The target was UPF0102 protein DCX00_09565 from Flavobacteriales.

Target sequence: MRTTKRGLWGEGLAAKYLQSSGYTIVERNWRWRKLEIDLIARLHDEWVFIEVKTRKKGYLASALEAVDLHKQQRIIEASHHFIRRLSKPPMSIRFDIVCVEFDAVGSRIQHIPDAFISLP

Starting minibinder: RREIREVDIEWRLLPQPDPDSPPRVEYEVTLLSVRGRELRVRGEAPAEEALEVIFRPARDLRRELRR

Predicted complex (target, then binder):
């Protein structure tokens, strides 16, 4: 895994936001071979798989850009490997995006629950 | 099933006219429901307490949206 200081800071901030919102963080930077998931959390009966994007404010190509289909498919595949290791099947699963932006004086979190879905 | 389409939380340092005073931030929390309801709250907090204070309004707005 290649983790930058900015990426670690952004993931940490996202985790704190989610925890304050009632989520339980189960895993951070979870890996299966070459597949990665930034955060794995629980909210009630849901397993939530979270991609965190960290960007400087004012960078037009970054903050609201959707996770492309190839990345979505890799996150979905990774989640299946995680789920297979659970002692019982999940009631439901969900894929979220958390965008973290910053500049010299401030920060922004944009959380998009249920940003993409796995295929049946 | 989640009814929330987006949560947007932004905060920034306020100008500090007295350098001996603790720094403060201003913040804005917006929740957008999948049905188009928009709930917003703005406030200020000491910078040293920012994360705890800023994220609480989002939690309160979620509760309000569900009722």
């Amino acid at each position: 895994m290649r983790t930058t200081k900015r990426g670690l800071w952004g993931e940490g901030l996202a985790a704190k936001y989610l925890q304050s919102s009632g989520y339980t963080i189960v895993e951070r930077n979870w890996r299966w071979r070459k597949l990665e998931i930034d955060l794995i959390a629980r909210l009630h009966d849901e397993w939530v798989f979270i991609e965190v994007k960290t960007r400087k404010k004012g960078y037009l190509a970054s903050a609201l850009e959707a996770v492309d289909l190839h990345k979505q498919q890799r996150i979905i595949e990774a989640s299946h490997h995680f789920i297979r290791r659970l002692s019982k099947p999940p009631m439901s699963i969900r894929f979220d995006i958390v965008c973290v932006e910053f500049d010299a004086v401030g920060s922004r979190i944009q959380h998009i629950p249920d940003a993409f879905i796995s295929l049946p | 099933r989640r009814e929330i389409r987006e949560v947007d939380i932004e905060w920034r340092l306020l100008p500090q006219p007295d350098p001996d005073s603790p720094p403060r931030v201003e913040y804005e929390v917006t929740l957008l429901s999948v049905r188009g309801r928009e709930l917003r709250v703005r406030g200020e907090a000491p910078a040293e307490e920012a994360l705890e204070v800023i994220f609480r309004p989002a939690r309160d707005l979620r509760r309000e949206l569900r009722r």

All structures and outcomes described here were predicted by computation, and none was tested experimentally.

## Variant 1

The starting design, the first reference, received three changes: arginine 2 to serine, leucine 13 to methionine and phenylalanine 55 to leucine. Arg2 had rested against target Arg94, and binder Leu13 had made a backbone hydrogen bond with target Val105. Phe55, on the binder's helix, had nestled among target Leu13, Lys16, Tyr17, Ser20 and Ile109.

The modelled interface deteriorated sharply, and the binder could not be placed reliably. Losing the well-surrounded aromatic ring was a plausible cause, though that change was not isolated.

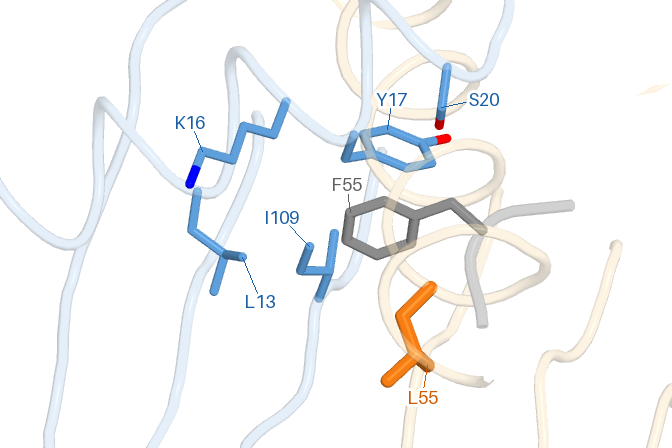
Phenylalanine 55 (gray) to leucine (orange), overlaid on the reference pose, with target Leu13, Lys16, Tyr17, Ser20 and Ile109 in blue. Here and below, any dashes link polar atoms that lie close in one sampled model; the text goes by what most predictions agree on, which may be fewer bonds.

## Variant 2

The changes were glutamate 6 to glutamine, threonine 30 to isoleucine and arginine 62 to leucine. Glu6, on the binder's first strand, had hydrogen-bonded to target Gln110. Thr30, on the second strand, had no lasting target contact, and helical Arg62 had grazed target Tyr17 and Ser21.

By the model, this variant was far less likely to bind. No dependable arrangement emerged, and the modest contacts at stake did not explain so large a loss.

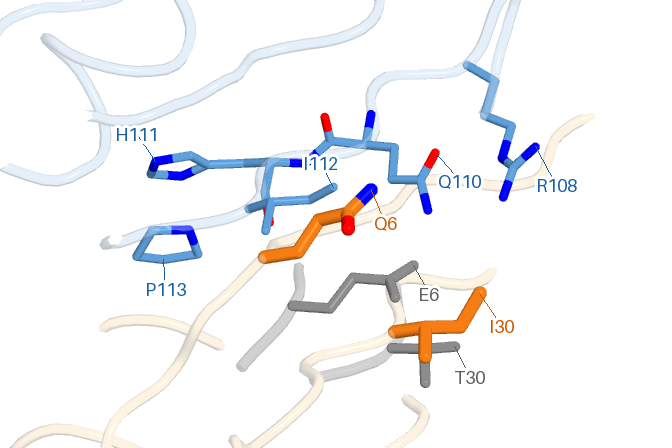
Glutamate 6 to glutamine and threonine 30 to isoleucine, overlaid on the reference pose, with target Gln110, His111 and Ile112.

## Variant 3

This variant changed glutamate 6 to tryptophan and leucine 51 to aspartate. Glu6 had bonded to target Gln110, while Leu51, on the helix, had leaned on target Leu13.

The modelled interface fared about the same. Trp6 only brushed target His111, Ile112 and Pro113, Asp51 formed a salt bridge with target Lys16, and binder Val7 lost its packing against target Tyr17. The new charge pair may have offset the lost contacts.

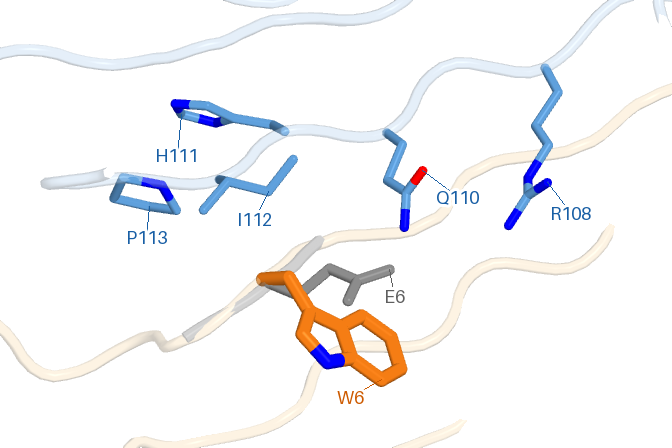
Glutamate 6 to tryptophan, with target Arg108 and Gln110 through Pro113.

## Variant 4

On the first strand, the changes were aspartate 8 to glutamine and glutamate 10 to threonine. Asp8 had formed a salt bridge with target Arg108; Glu10 had formed one with target Lys57 and also lain against Arg108.

Predicted binding was essentially unchanged. Gln8 hydrogen-bonded to Arg108 and Thr10 still packed against it, while binder Arg12 lost its packing with target Val105. Neutral polar side chains apparently sufficed here.

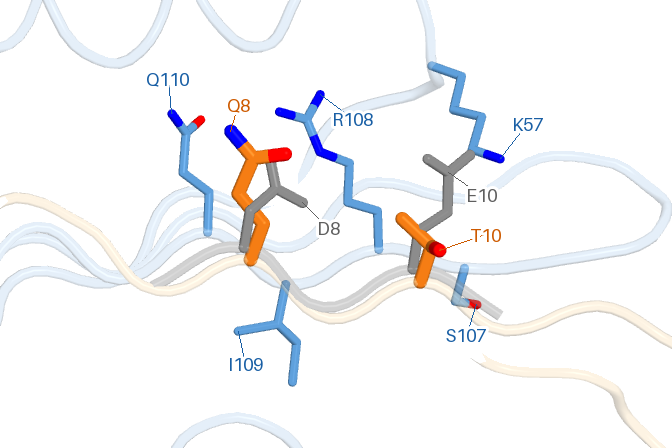
Aspartate 8 to glutamine and glutamate 10 to threonine, with target Lys57 and Arg108.

## Variant 5

Next came arginine 2 to tyrosine and glutamate 10 to tryptophan. Arg2, in the binder's opening loop, had sat against the similarly charged target Arg94, and Glu10 had engaged target Lys57 and Arg108.

The model found this variant about as likely to bind as the reference. Tyr2 lay against target Leu43, Arg94 and Pro113, while Trp10 kept only the Arg108 contact. Either both changes mattered little, or a gain in the loop balanced the lost salt bridge.

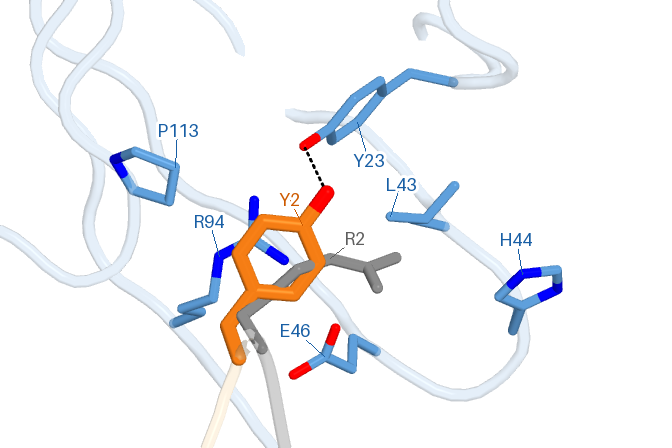
Arginine 2 to tyrosine, with target Leu43, Arg94 and Pro113.

## Variant 6

Glutamate 6 to glutamine was paired with tryptophan 11 to arginine. Glu6 had contacted target Gln110. Trp11, further along the strand, had covered target Leu13, Ser107 and Ile109 and made a backbone hydrogen bond with Ser107.

The modelled interface deteriorated. Arg11 kept the backbone bond and added another hydrogen bond to Ser107, but the packing was gone; Gln6 merely skimmed target Gln110 through Pro113. A charged side chain was probably a poor substitute for a broad ring over leucine and isoleucine, although Gln6 may have contributed.

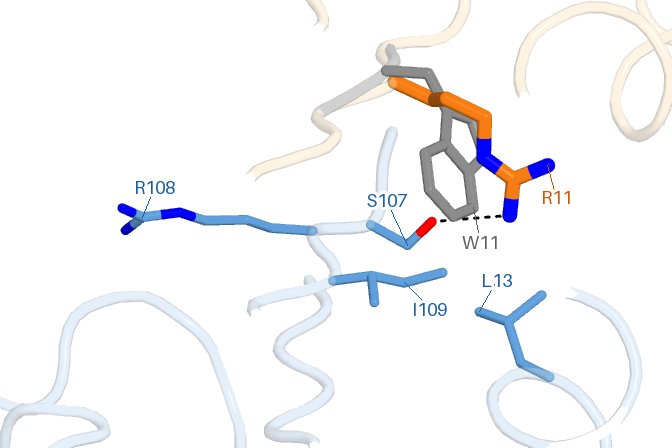
Tryptophan 11 to arginine, with target Leu13, Ser107, Arg108 and Ile109.

## Variant 7

The changes were arginine 2 to lysine, glutamate 6 to isoleucine and arginine 12 to glutamine. The old residues had touched target Arg94, Gln110 and Val105, respectively.

The predicted likelihood of binding held steady. Lys2 hydrogen-bonded to the backbone of target Asp114, Ile6 made only glancing contacts, and Gln12 still rested on Val105. That contact seemed to need no positive charge, and the bond to Gln110 looked dispensable.

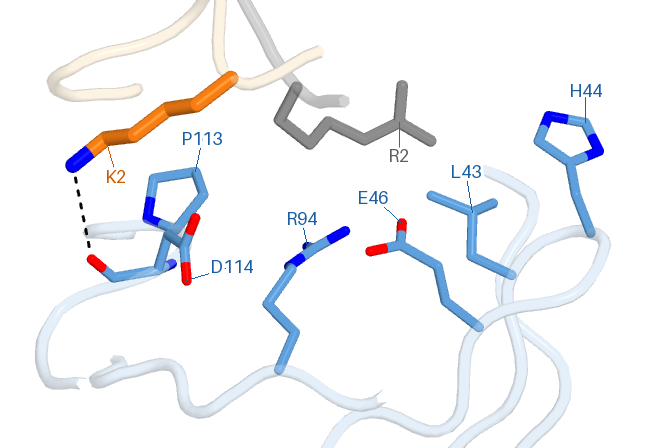
Arginine 2 to lysine, with target Arg94, Pro113 and Asp114.

## Variant 8

This variant combined arginine 2 to proline, glutamate 26 to arginine and alanine 58 to asparagine. Arg2 had lain against target Arg94. Neither Glu26, on the second strand, nor Ala58, on the helix, had touched the target consistently.

The modelled interface improved, and this became the reference. Pro2 fitted against target Arg94, Pro113 and Asp114, Asn58 hydrogen-bonded to target Ser21, and Arg26 found no regular partner. Relief of charge repulsion and the new helix contact could both have helped, but their shares were not separated.

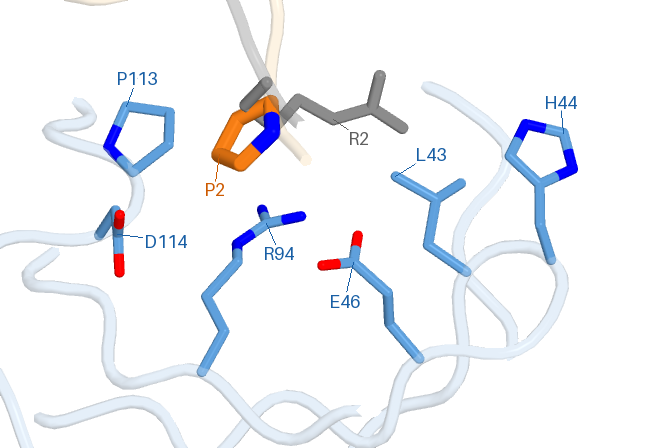
Arginine 2 to proline, with target Arg94, Pro113 and Asp114.

## Variant 9

The new reference received isoleucine 4 to threonine and valine 25 to isoleucine. Ile4, in the opening loop, had lightly touched target Pro113; Val25, on the second strand, had made no persistent target contact.

Binding became much less likely, by the model, which could not settle on a placement. The interface contacts did not explain this, though disturbed packing within the binder was one possibility.

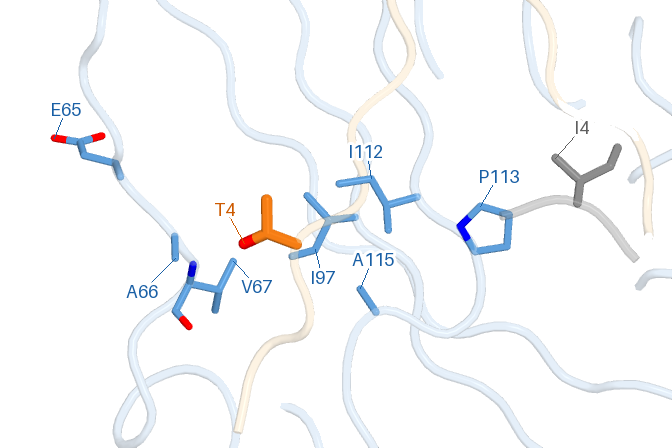
Isoleucine 4 to threonine, overlaid on the reference pose, with target Ile112, Pro113 and Ala115.

## Variant 10

The changes were glutamate 3 to valine, isoleucine 4 to threonine and arginine 62 to leucine. In the loop, Glu3 had lacked a regular target partner and Ile4 had grazed target Pro113. In this reference, Arg62 had hydrogen-bonded to target Tyr17 and pressed against target Ser21.

The modelled interface deteriorated. Leu62 lost both contacts, while Val3 and Thr4 behaved like their predecessors and binder Phe55 gained packing with target Leu13. Leucine's inability to donate a side-chain hydrogen bond may have mattered, but the loop changes could equally have been responsible.

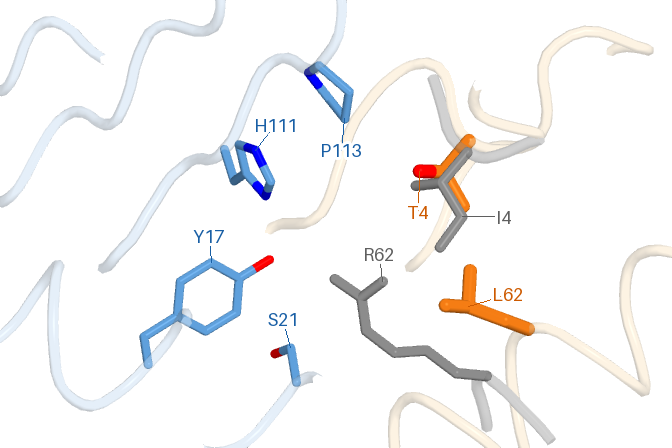
Arginine 62 to leucine and isoleucine 4 to threonine, with target Tyr17, Ser21, His111 and Pro113.

## Variant 11

Glutamate 3 to valine was combined with valine 29 to isoleucine, on the second strand. Neither old residue had maintained contact with the target.

By the model, the variant was less likely to bind. Neither new residue engaged the target, although binder Leu51 gained packing with target Lys16, and binder Phe55 with target Leu13. These contacts left the decline unexplained.

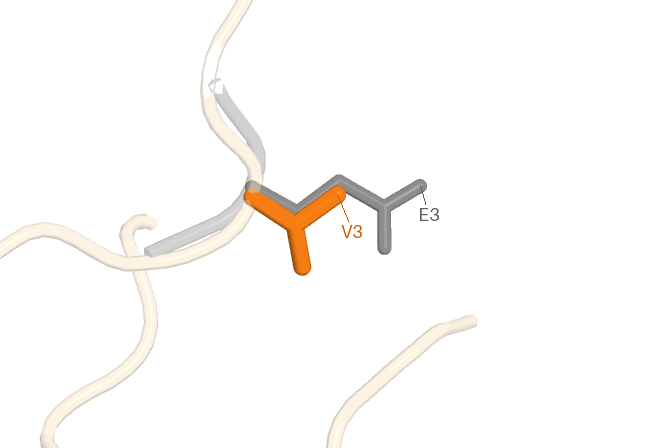
Glutamate 3 to valine, with no target residue near enough to be shown.

## Variant 12

This variant changed glutamate 3 to valine, glutamate 6 to serine and arginine 35, in a loop, to alanine. Only Glu6 had held a regular target partner, Gln110.

The result was a poorer modelled interface. Ser6 lost that bond and just brushed target His111, Ile112 and Pro113, while Val3 and Ala35 stayed unengaged. Val3 had now appeared in three declines, suggesting an indirect cost, though it was never tested alone.

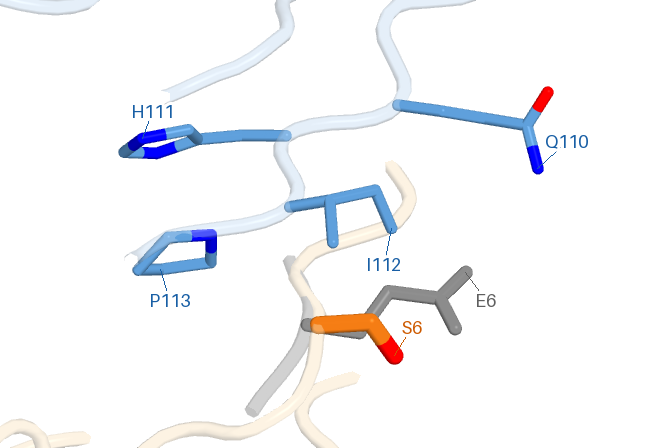
Glutamate 6 to serine, with target Gln110 through Pro113.

## Variant 13

The changes were glutamate 10 to proline and phenylalanine 55 to tyrosine. Glu10 had contacted target Lys57 and Arg108, and Phe55 had sat among target Lys16, Tyr17, Ser20 and Ile109.

The modelled interface deteriorated severely, leaving no trustworthy binding arrangement. Position 10 had tolerated threonine and tryptophan, so the lost charge was an unlikely cause. Proline, with its constrained backbone and missing amide hydrogen, may have distorted the strand, or the tyrosine hydroxyl may have fitted poorly in a crowded site.

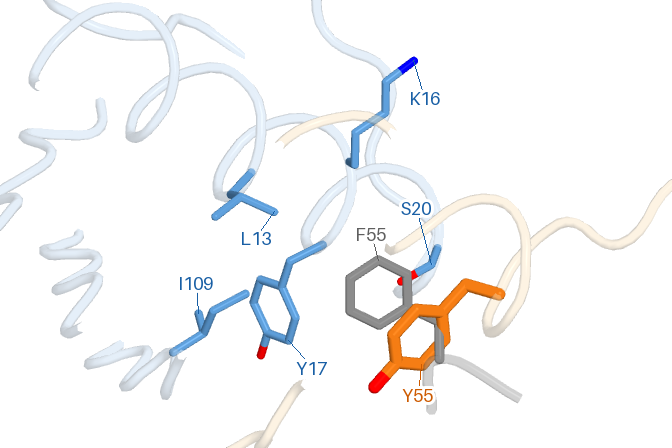
Phenylalanine 55 to tyrosine, with target Leu13, Lys16, Tyr17, Ser20 and Ile109.

## Variant 14

Glutamate 6 to alanine came with asparagine 58 to methionine. The old residues had hydrogen-bonded to target Gln110 and Ser21, respectively.

Predicted binding stayed roughly level. Both new side chains made only faint contacts, and binder Arg1 regained a salt bridge with target Asp114 seen in the starting design. Neither hydrogen bond appeared essential, although the salt bridge may have compensated.

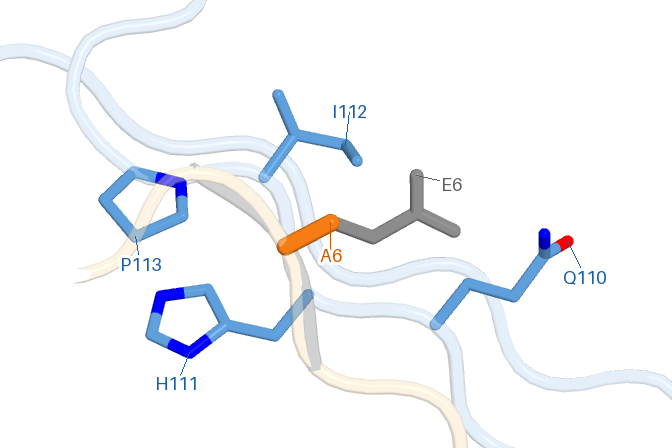
Glutamate 6 to alanine, with target Gln110 through Pro113.

## Variant 15

The changes were glutamate 6 to serine and proline 57 to alanine. Glu6 had bonded to target Gln110, while Pro57 had sat within the helix without a lasting target contact.

This variant was more likely to bind, by the model, and became the reference. Ser6 only skimmed target His111, Ile112 and Pro113, Ala57 remained unengaged, and binder Phe55 lost its packing with target Ile109, so the contacts did not explain the gain. Replacing a helix-disrupting proline with alanine may have steadied the binder. Ser6 seemed the less likely source, having also appeared in variant 12, but neither change was isolated.

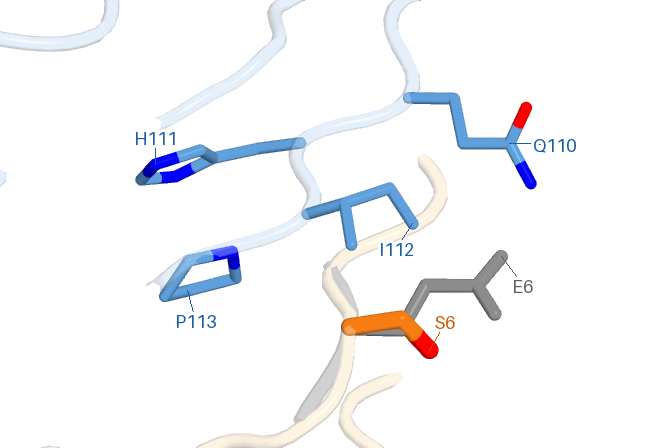
Glutamate 6 to serine, beside target Gln110, His111, Ile112 and Pro113.

## Variant 16

That reference received isoleucine 4 to valine, serine 6 to arginine and arginine 62 to leucine. Ile4 and Ser6 had made light contacts around target Pro113, and Arg62 had engaged target Tyr17 and Ser21.

The modelled interface neither improved nor deteriorated appreciably, and the changes were not kept. Val4 and Arg6 remained peripheral, and Leu62 only grazed Ser21. Binder Phe55 regained target Ile109, and binder Arg59 hydrogen-bonded to the backbone of target Ser20. Arg62 thus seemed replaceable here, perhaps because neighbouring contacts compensated.

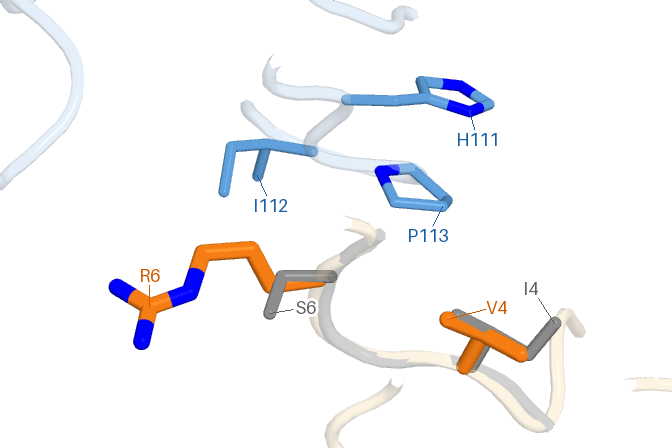
Serine 6 to arginine and isoleucine 4 to valine, with target His111, Ile112 and Pro113.

## What the predictions favored

Variant 15 was the best design, far more likely to bind than the start, by the model, and with a confidently predicted interface. It carried arginine 2 to proline, glutamate 6 to serine, glutamate 26 to arginine, proline 57 to alanine and alanine 58 to asparagine.

Final sequence: RPEIRSVDIEWRLLPQPDPDSPPRVRYEVTLLSVRGRELRVRGEAPAEEALEVIFRANRDLRRELRR

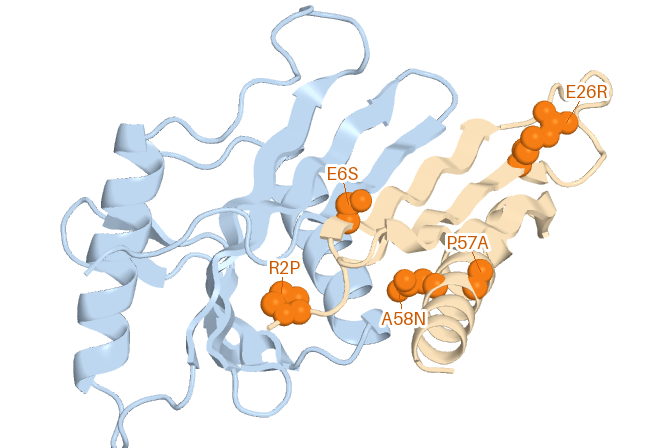
The final complex, with the target pale blue, the binder pale orange and side chains that differ from the start as orange spheres.

The predictions favored a binder strand paired with the target's edge, through backbone bonds from binder Val7, Ile9, Trp11 and Leu13 to target His111, Ile109, Ser107 and Val105, respectively. Hydrophobic side chains covered the adjoining target helix: binder Val7 and Ile9 on Tyr17, binder Trp11 and Leu51 on target Leu13, and binder Phe55 among Lys16, Tyr17 and Ser20. The aromatic residues at 11 and 55 looked most worth keeping, though neither was changed alone.

Around this core, the favored binder had an uncharged residue at 2 beside target Arg94, a helix-forming residue at 57, and polar side chains at 58, 59 and 62 facing target Tyr17, Ser20 and Ser21. Binder positions 6, 8, 10 and 12 accepted varied side chains, and 51 accepted aspartate beside target Lys16.

With the caveat that changes always came in groups, the predictions argued against proline in the pairing strand, arginine at 11, and leucine or tyrosine at 55. They also gave reason to avoid valine at 3, threonine at 4 and isoleucine at 25, 29 or 30, all of which appeared only in poorer variants despite occupying positions with little or no target contact.